# Shaping a nanobody against an Lsr2 family protein

The target, an Lsr2 family protein from Actinomycetes: MAVRYETIYVDDLDGAEIEGGRAETIEFAFDGKTYTIDLDEQNAAAFREAIQPYLSAARPADNGKKRAAKTARRSSSSTTKSETGKIRAWARANGYTVSDRGRIPADIMEAYRAAN

The starting nanobody: EVQLLESGGGEVQPGGSLRLSCAASGFTFSEYNMSWYRQAPGKQREWVSTIKSDGSTPYAESVKGRFTISRDNAKNTLYLQMSSLRAEDTAVYYCARPPSGKHRGRGGRVRVVWGQGTLVTVKP

Folding the sequences together gives this model.
């Protein structure tokens, strides 16, 4: 066959394979939207250096927004049910057999946490 | 089914040029970043360049200024124009499709699709 599949760590900025380690994950928000990017060590350092002048000039955001409070509340109180749904979706995408309801097997939980 | 078929490899003198092609099928080509990698005998695989769906084209330092990556979305084809070739450029060159944008999973590891490769030999 003409193709192979291989699972690796890849830098999201340039598409390059990350050797010798895993990607560093940076979360940021811009204009009201949240983004996540996986970067190698050098590109992560470059990102932080590039944003530093703006961080130094900026003031802390007002954390009274309902969106921020809603997200924090979801992560503490309602996340258990929606997290189970995420774990099942991930498991199916990664070749595991999992039911639509009931407990998620411990081996799948361990695999999920190791990958995320 | 996804296919990536490289071509254009061969033997060339130092200072010469080659153009590699990768014919892609089985997916919406324009939605994906595409990459070239290479592997010399006895060495680890080395990333060469990526062309992103937005058109940006990062390169490894070892090839910057000598290689040009491009794509033709109407023909579902990825290209690598190689110039000023050197003996150390001798390798098998692979076309690769990393996940991109909405096709990118949430985990830190991603599933990359690889072609079978095309051999480039720069004669000493």
């Amino acid at each position: 066959m003409a193709v192979r599949y291989e699972t690796i760590y890849v830098d999201d900025l340039d598409g390059a394979e990350i050797e010798g380690g895993r990607a560093e994950t940076i979360e940021f928000a811009f204009d009201g939207k949240t983004y996540t990017i996986d970067l190698d060590e050098q590109n992560a350092a470059a990102f932080r250096e590039a944003i530093q002048p703006y961080l130094s000039a900026a003031r802390p955001a007002d954390n009274g927004k309902k969106r921020a409070a809603k997200t924090a509340r979801r992560s503490s109180s309602s996340t258990t049910k929606s997290e189970t749904g995420k774990i099942r979706a991930w498991a199916r995408a990664n070749g595991y057999t999992v039911s639509d309801r009931g407990r998620i097997p411990a081996d799948i939980m361990e695999a999920y946490r190791a990958a995320n | 089914e996804v296919q990536l078929l490289e071509s254009g490899g061969g033997e060339v003198q130092p200072g010469g040029s080659l153009r590699l092609s990768c014919a892609a099928s089985g997916f919406t080509f324009s939605e994906y970043n595409m990459s070239w990698y290479r592997q010399a005998p006895g060495k680890q695989r080395e990333w060469v360049s990526t062309i992103k769906s937005d058109g940006s084209t990062p390169y490894a330092e070892s090839v910057k200024g000598r290689f040009t990556i491009s794509r033709d979305n109407a023909k579902n084809t990825l290209y690598l124009q190689m110039s000023s070739l050197r003996a150390e450029d001798t390798a098998v060159y692979y076309c690769a499709r990393p996940p991109s944008g909405k096709h990118r999973g949430r985990g830190g590891r991603v599933r990359v699709v690889w072609g079978q490769g095309t051999l480039v030999t720069v004669k000493p």

The binder's CDR3 and adjoining framework run along a target strand, pairing backbones with target R4, E6 and I8. CDR2 and other framework residues meet the acidic target loop from D12 to E17. Numbering is sequential along each chain, rather than by an antibody scheme. All structures and binding effects here are computed, not measured.

## CDR3 along the target strand

What happens when the binder takes G108R and R111L? It ranks lower than the start. Binder G108 only grazes target I8, Y9 and D38, while R111 rests against target Y5. The new design has no reliable pose, so its contacts cannot tell us which substitution matters.

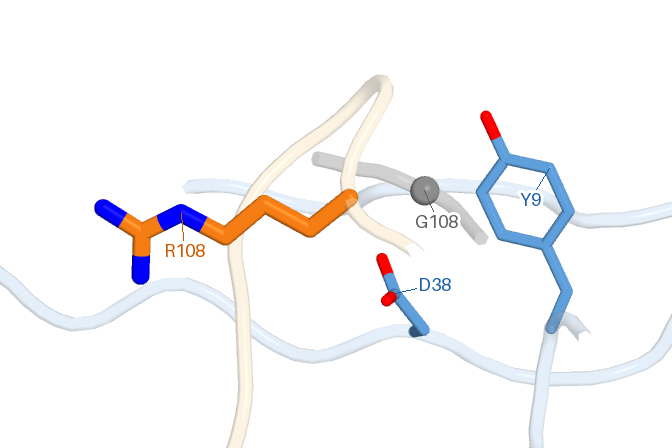
G108R near target Y9 and D38, with the old residue in gray, the new in orange and target residues in blue. Only one of the repeated predictions is pictured each time, with dashes for its possible hydrogen bonds; only those that persist from model to model count as bonds in the text.

How about R104K with R111N? Predicted affinity is lower. Binder R104 forms salt bridges with target D12 and D38. Lysine keeps the charge but may span both acids less well, and asparagine offers target Y5 less surface, though the model settles on no pose that could confirm either idea.

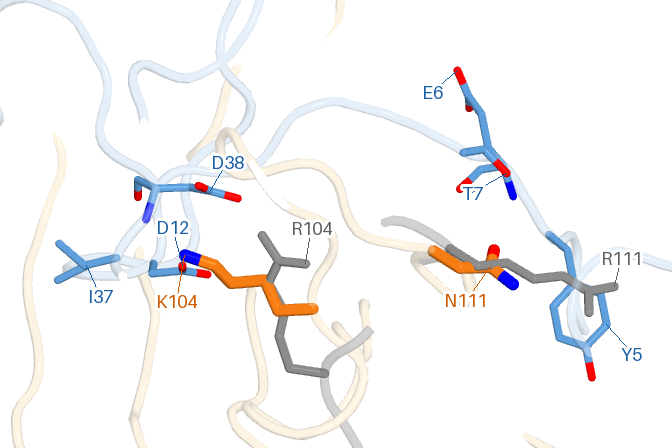
R104K and R111N, laid onto the earlier pose, with target Y5, D12 and D38.

Suppose we try R109D and V110G? The design is predicted to bind worse, and its placement is uncertain. Binder R109 lies across target T7, I8 and Y9, while V110 pairs with the backbone of target I8 and touches V10. Aspartate may be repelled by this acidic region, and glycine may loosen the strand.

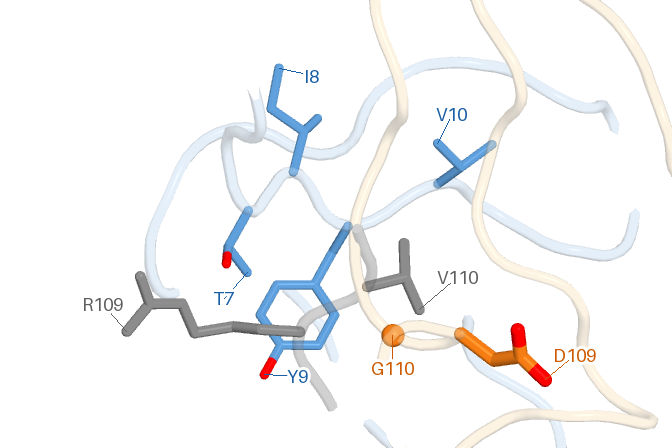
R109D and V110G beside target T7, I8, Y9 and V10.

## The acidic loop and the adjoining strand

What do K52G and G108R do together? They give a poorer predicted binder, with no dependable pose. Glycine cannot supply the side-chain hydrogen bond from binder K52 to the backbone of target L13, a plausible cost that we cannot separate from the effect of G108R.

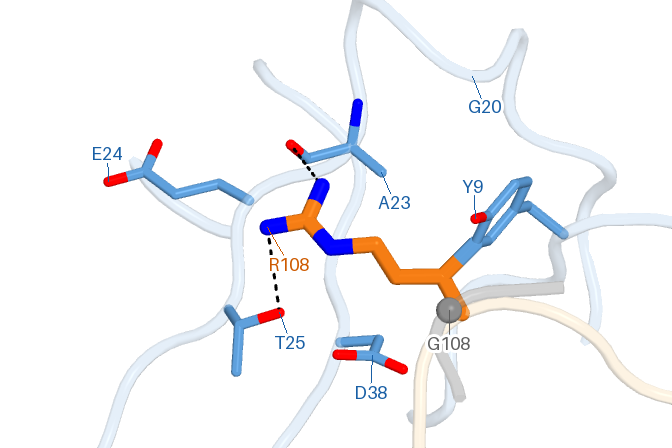
G108R among target Y9, A23, T25 and D38.

Where does P58Y with R111L land? It ranks higher and becomes the running best. Binder P58 touches only target D14, whereas the larger tyrosine also covers L13, and K52 gains a hydrogen bond to the backbone of target D12. L111 keeps the contact with target Y5. Better nonpolar packing may explain the gain, but neither substitution is tested alone.

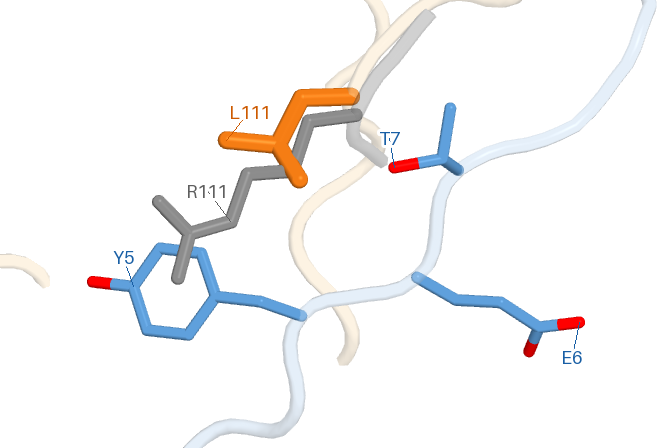
R111L beside target Y5, E6 and T7.

With Y58 and L111 in place, what comes of S35H and R104K? Predicted affinity is far lower, and no clear pose emerges. Binder S35 just brushes target G15, so histidine may crowd the loop. Lysine again replaces the arginine that bridges target D12 and D38, and either change could be responsible.

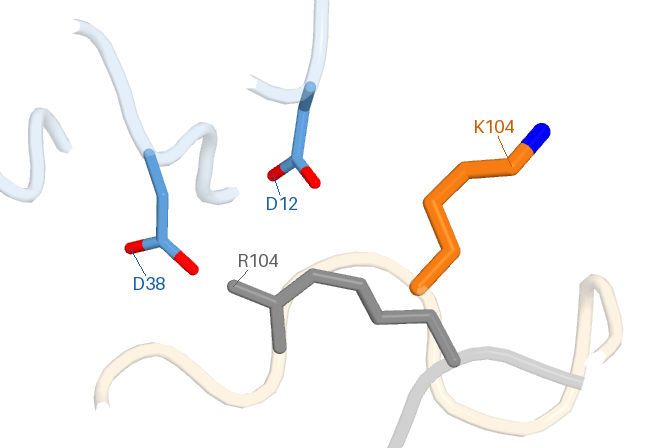
R104K with target D12 and D38.

What of N33W and R109I? The design ranks about the same, and neither is kept. Binder N33 has no steady contact, but tryptophan reaches target D12 and G15. Isoleucine retains target Y9 while giving up T7 and I8, and binder G108 gains hydrogen bonds to target V10 and D38. The gains and losses may cancel.

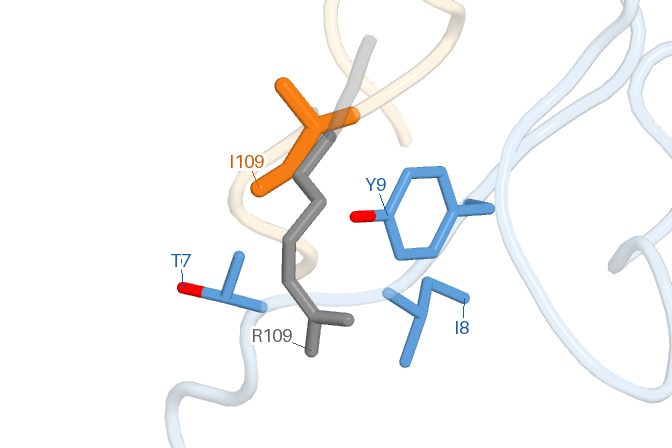
R109I against target T7, I8 and Y9.

And if R109I comes with V110I? This design is predicted to bind far worse, without a trustworthy pose. Since R109I is tolerated alongside N33W, suspicion falls on V110I: where valine fits against target V10, an extra methyl group may disturb the backbone pairing.

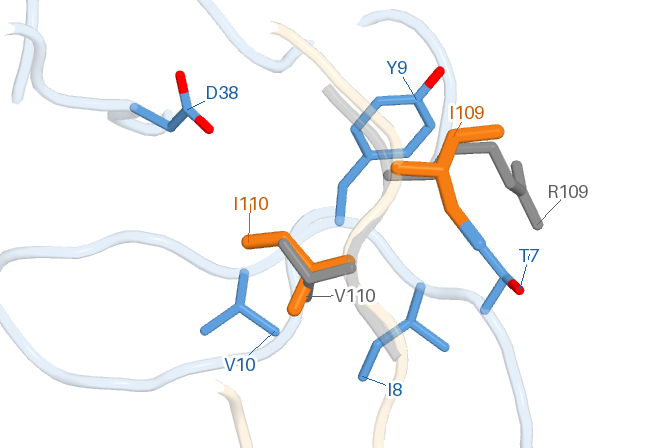
R109I and V110I with target T7 through V10 and D38.

How does the binder take K52Y and G107N? It ranks far lower and cannot be placed with confidence. In the running best, K52 donates hydrogen bonds to the backbone of target D12 and L13, which a rigid ring probably cannot reproduce. G107, lightly touching target D38, also loses glycine's flexibility.

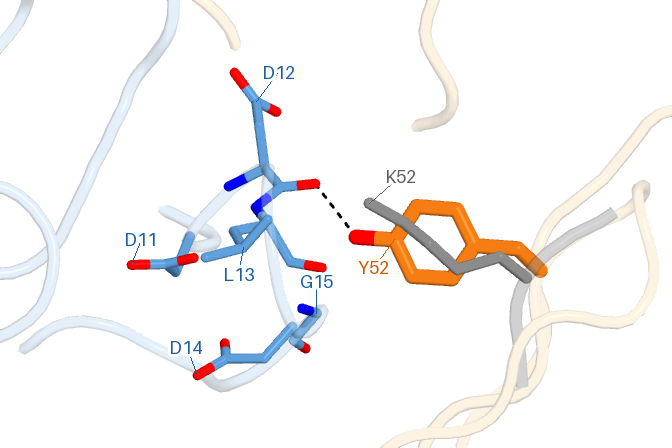
K52Y at the target loop from D11 to G15.

What follows from N33W with P98L? Predicted affinity is far higher, making this the running best. Neither original residue holds a steady contact, but W33 now lies against target D12, and L98 against V10 and G15. The pose shifts: binder G108 hydrogen-bonds to target V10 and D38, and R104 trades its D38 salt bridge for a bond to the backbone of target D11. The two larger side chains probably fill unused space over the loop.

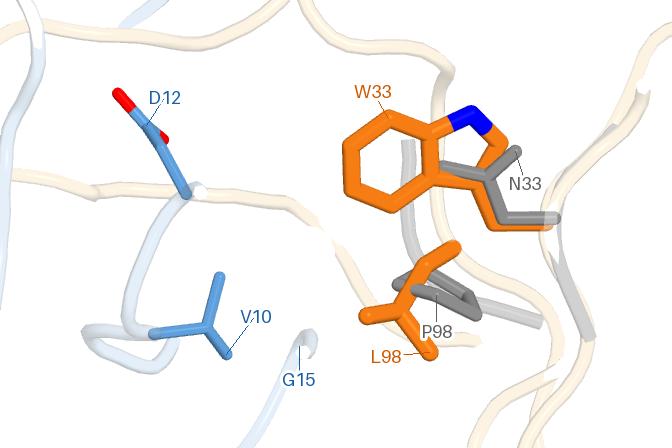
P98L and N33W with target V10, D12 and G15, the old binder laid onto the new pose.

## The middle of CDR3 and its flanks

Carrying W33 and L98 forward, what do F27Y and R106A change? Predicted affinity is about level, so the running best stays. Binder position 27 has no steady target contact with either ring, and position 106 only skims target Y9 and D38, plus N94 as alanine. Little seems to be at stake.

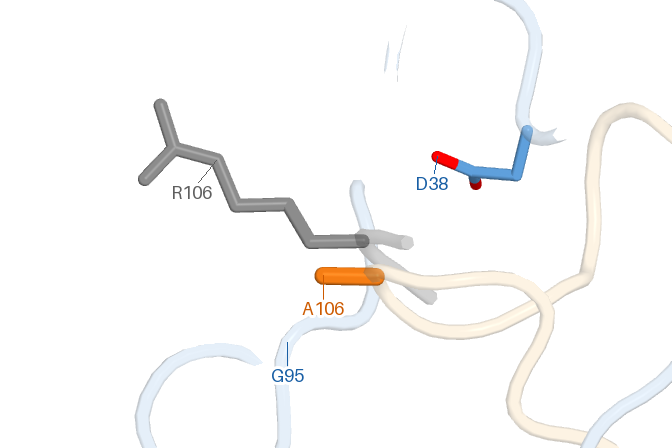
R106A with target D38 and G95.

What should we expect from R97I and G107S? The result is a poorer predicted binder. Neither residue at 97 steadily touches the target. The backbone bond from binder G107 to target D38 gives way to serine's bonds with target A115 and N116, while binder Y37 loses its packing on target E17 and R104 its bond to target D11. The new contacts apparently fail to compensate.

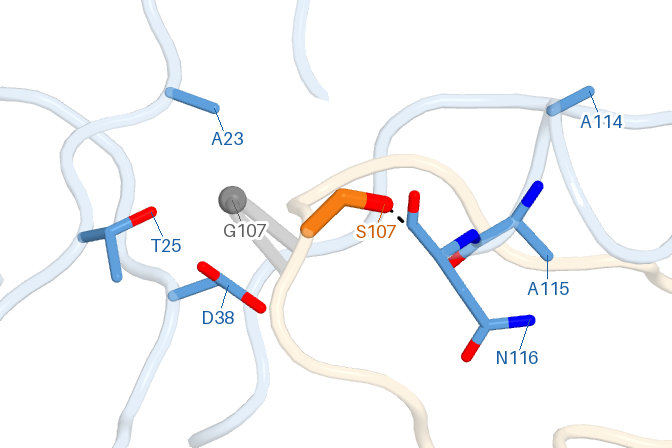
G107S near target D38, A115 and N116.

How do L111V and V112H fare? They rank far lower. Binder L111 touches target Y5, E6 and Y96, but the shorter valine reaches only Y5. H112 preserves the backbone pairing with target E6 and the packing on I8, so any penalty for its polar ring is not evident from the contacts.

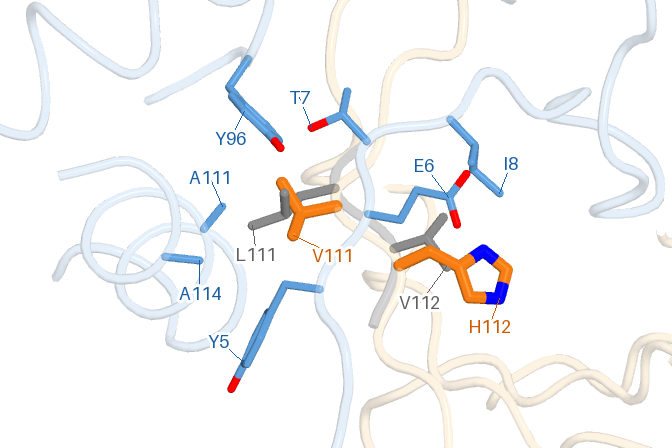
L111V and V112H with target Y5, E6, I8 and Y96.

## CDR2 and CDR3 across the site

What is the effect of Y58W with R106F? The rank is essentially unchanged, and the pair is not retained. Tryptophan covers target L13 and D14 as tyrosine does and adds a hydrogen bond to the L13 backbone, while F106 remains peripheral. Bonds lost elsewhere, to target D11 and A2, may offset the addition.

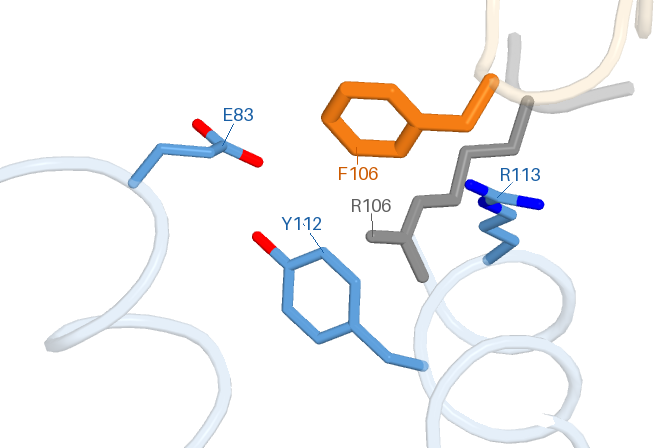
R106F with target E83, Y112 and R113, the old binder laid onto the new pose.

What about two asparagines, T50N and L111N? The design is predicted to bind worse. N50 keeps threonine's hydrogen bond to the backbone of target D14 but loses its packing. N111 hardly reaches target Y5 and leaves Y96, suggesting that a short polar group suits these rings poorly. Binder Y37 also loses its bonds to target G15 and E17.

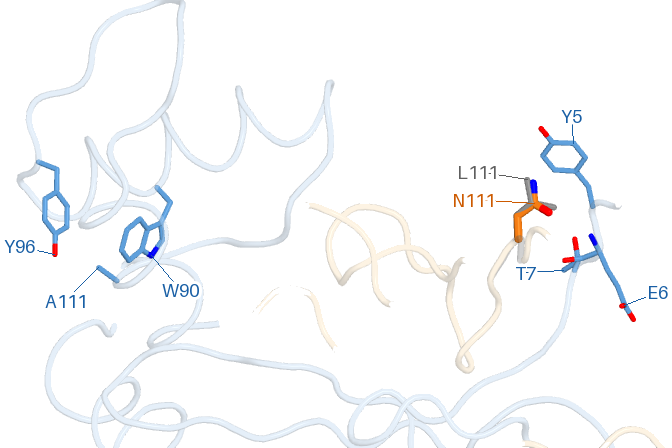
L111N among target Y5, E6, W90 and Y96.

Where do R97P and R106N leave us? Predicted affinity is lower. Neither position makes a firm contact before or after, yet binder L4 slips off target V3, and Y37 off target E17. Proline may distort the base of CDR3 and so affect distant contacts.

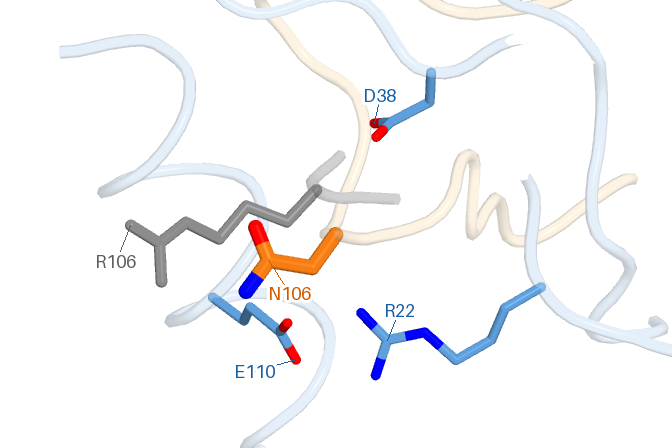
R106N with target R22, D38 and E110.

And R106N paired with G108R? This is a better predicted binder, and it becomes the running best. The pose shifts, and glycine's backbone bonds to target V10 and D38 are replaced by an arginine that lies on target Y9 and hydrogen-bonds to T25 and the A23 backbone. Binder R104 regains its salt bridge with target D38, while N106 merely grazes target N116. G108R also appears in two losing designs, so its value probably depends on the surrounding residues.

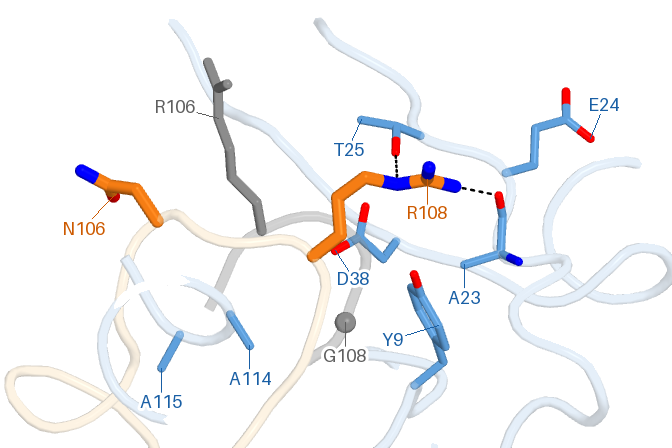
G108R and R106N with target Y9, A23, T25 and D38.

## What this target wants

The best design overall ranks far higher than the start and has a confidently modelled interface. It carries N33W, P58Y, P98L, R106N, G108R and R111L.

Its sequence: EVQLLESGGGEVQPGGSLRLSCAASGFTFSEYWMSWYRQAPGKQREWVSTIKSDGSTYYAESVKGRFTISRDNAKNTLYLQMSSLRAEDTAVYYCARLPSGKHRGNGRRVLVVWGQGTLVTVKP

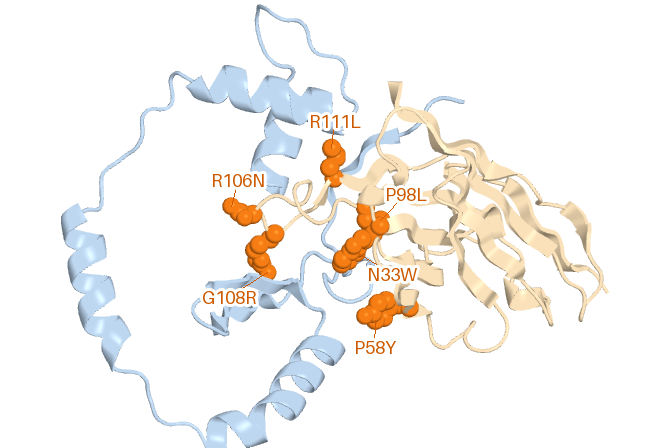
The whole final complex, with the target in pale blue, the binder in pale orange and side chains that differ from the start as orange spheres.

The predictions favor a binder that pairs with the target strand through V110, V112 and W114, with leucine at 111 reaching target Y5, W90 and Y96. Over the acidic loop, they favor aromatic side chains at binder positions 33 and 58 and leucine at 98, alongside hydrogen bonds from Y37, T50 and K52 to the target backbone.

Binder R45 meets target E6 and E17, and R104 meets target D12 and D38. Arginine at 108 suits the final setting, while position 106 contributes little direct contact.

Because the substitutions come in pairs, the cautions are inferences. The predictions disfavor replacing the binder's strand valines, shortening L111, giving up K52 or R104, adding bulk at S35 or G107, and putting isoleucine or proline at 97.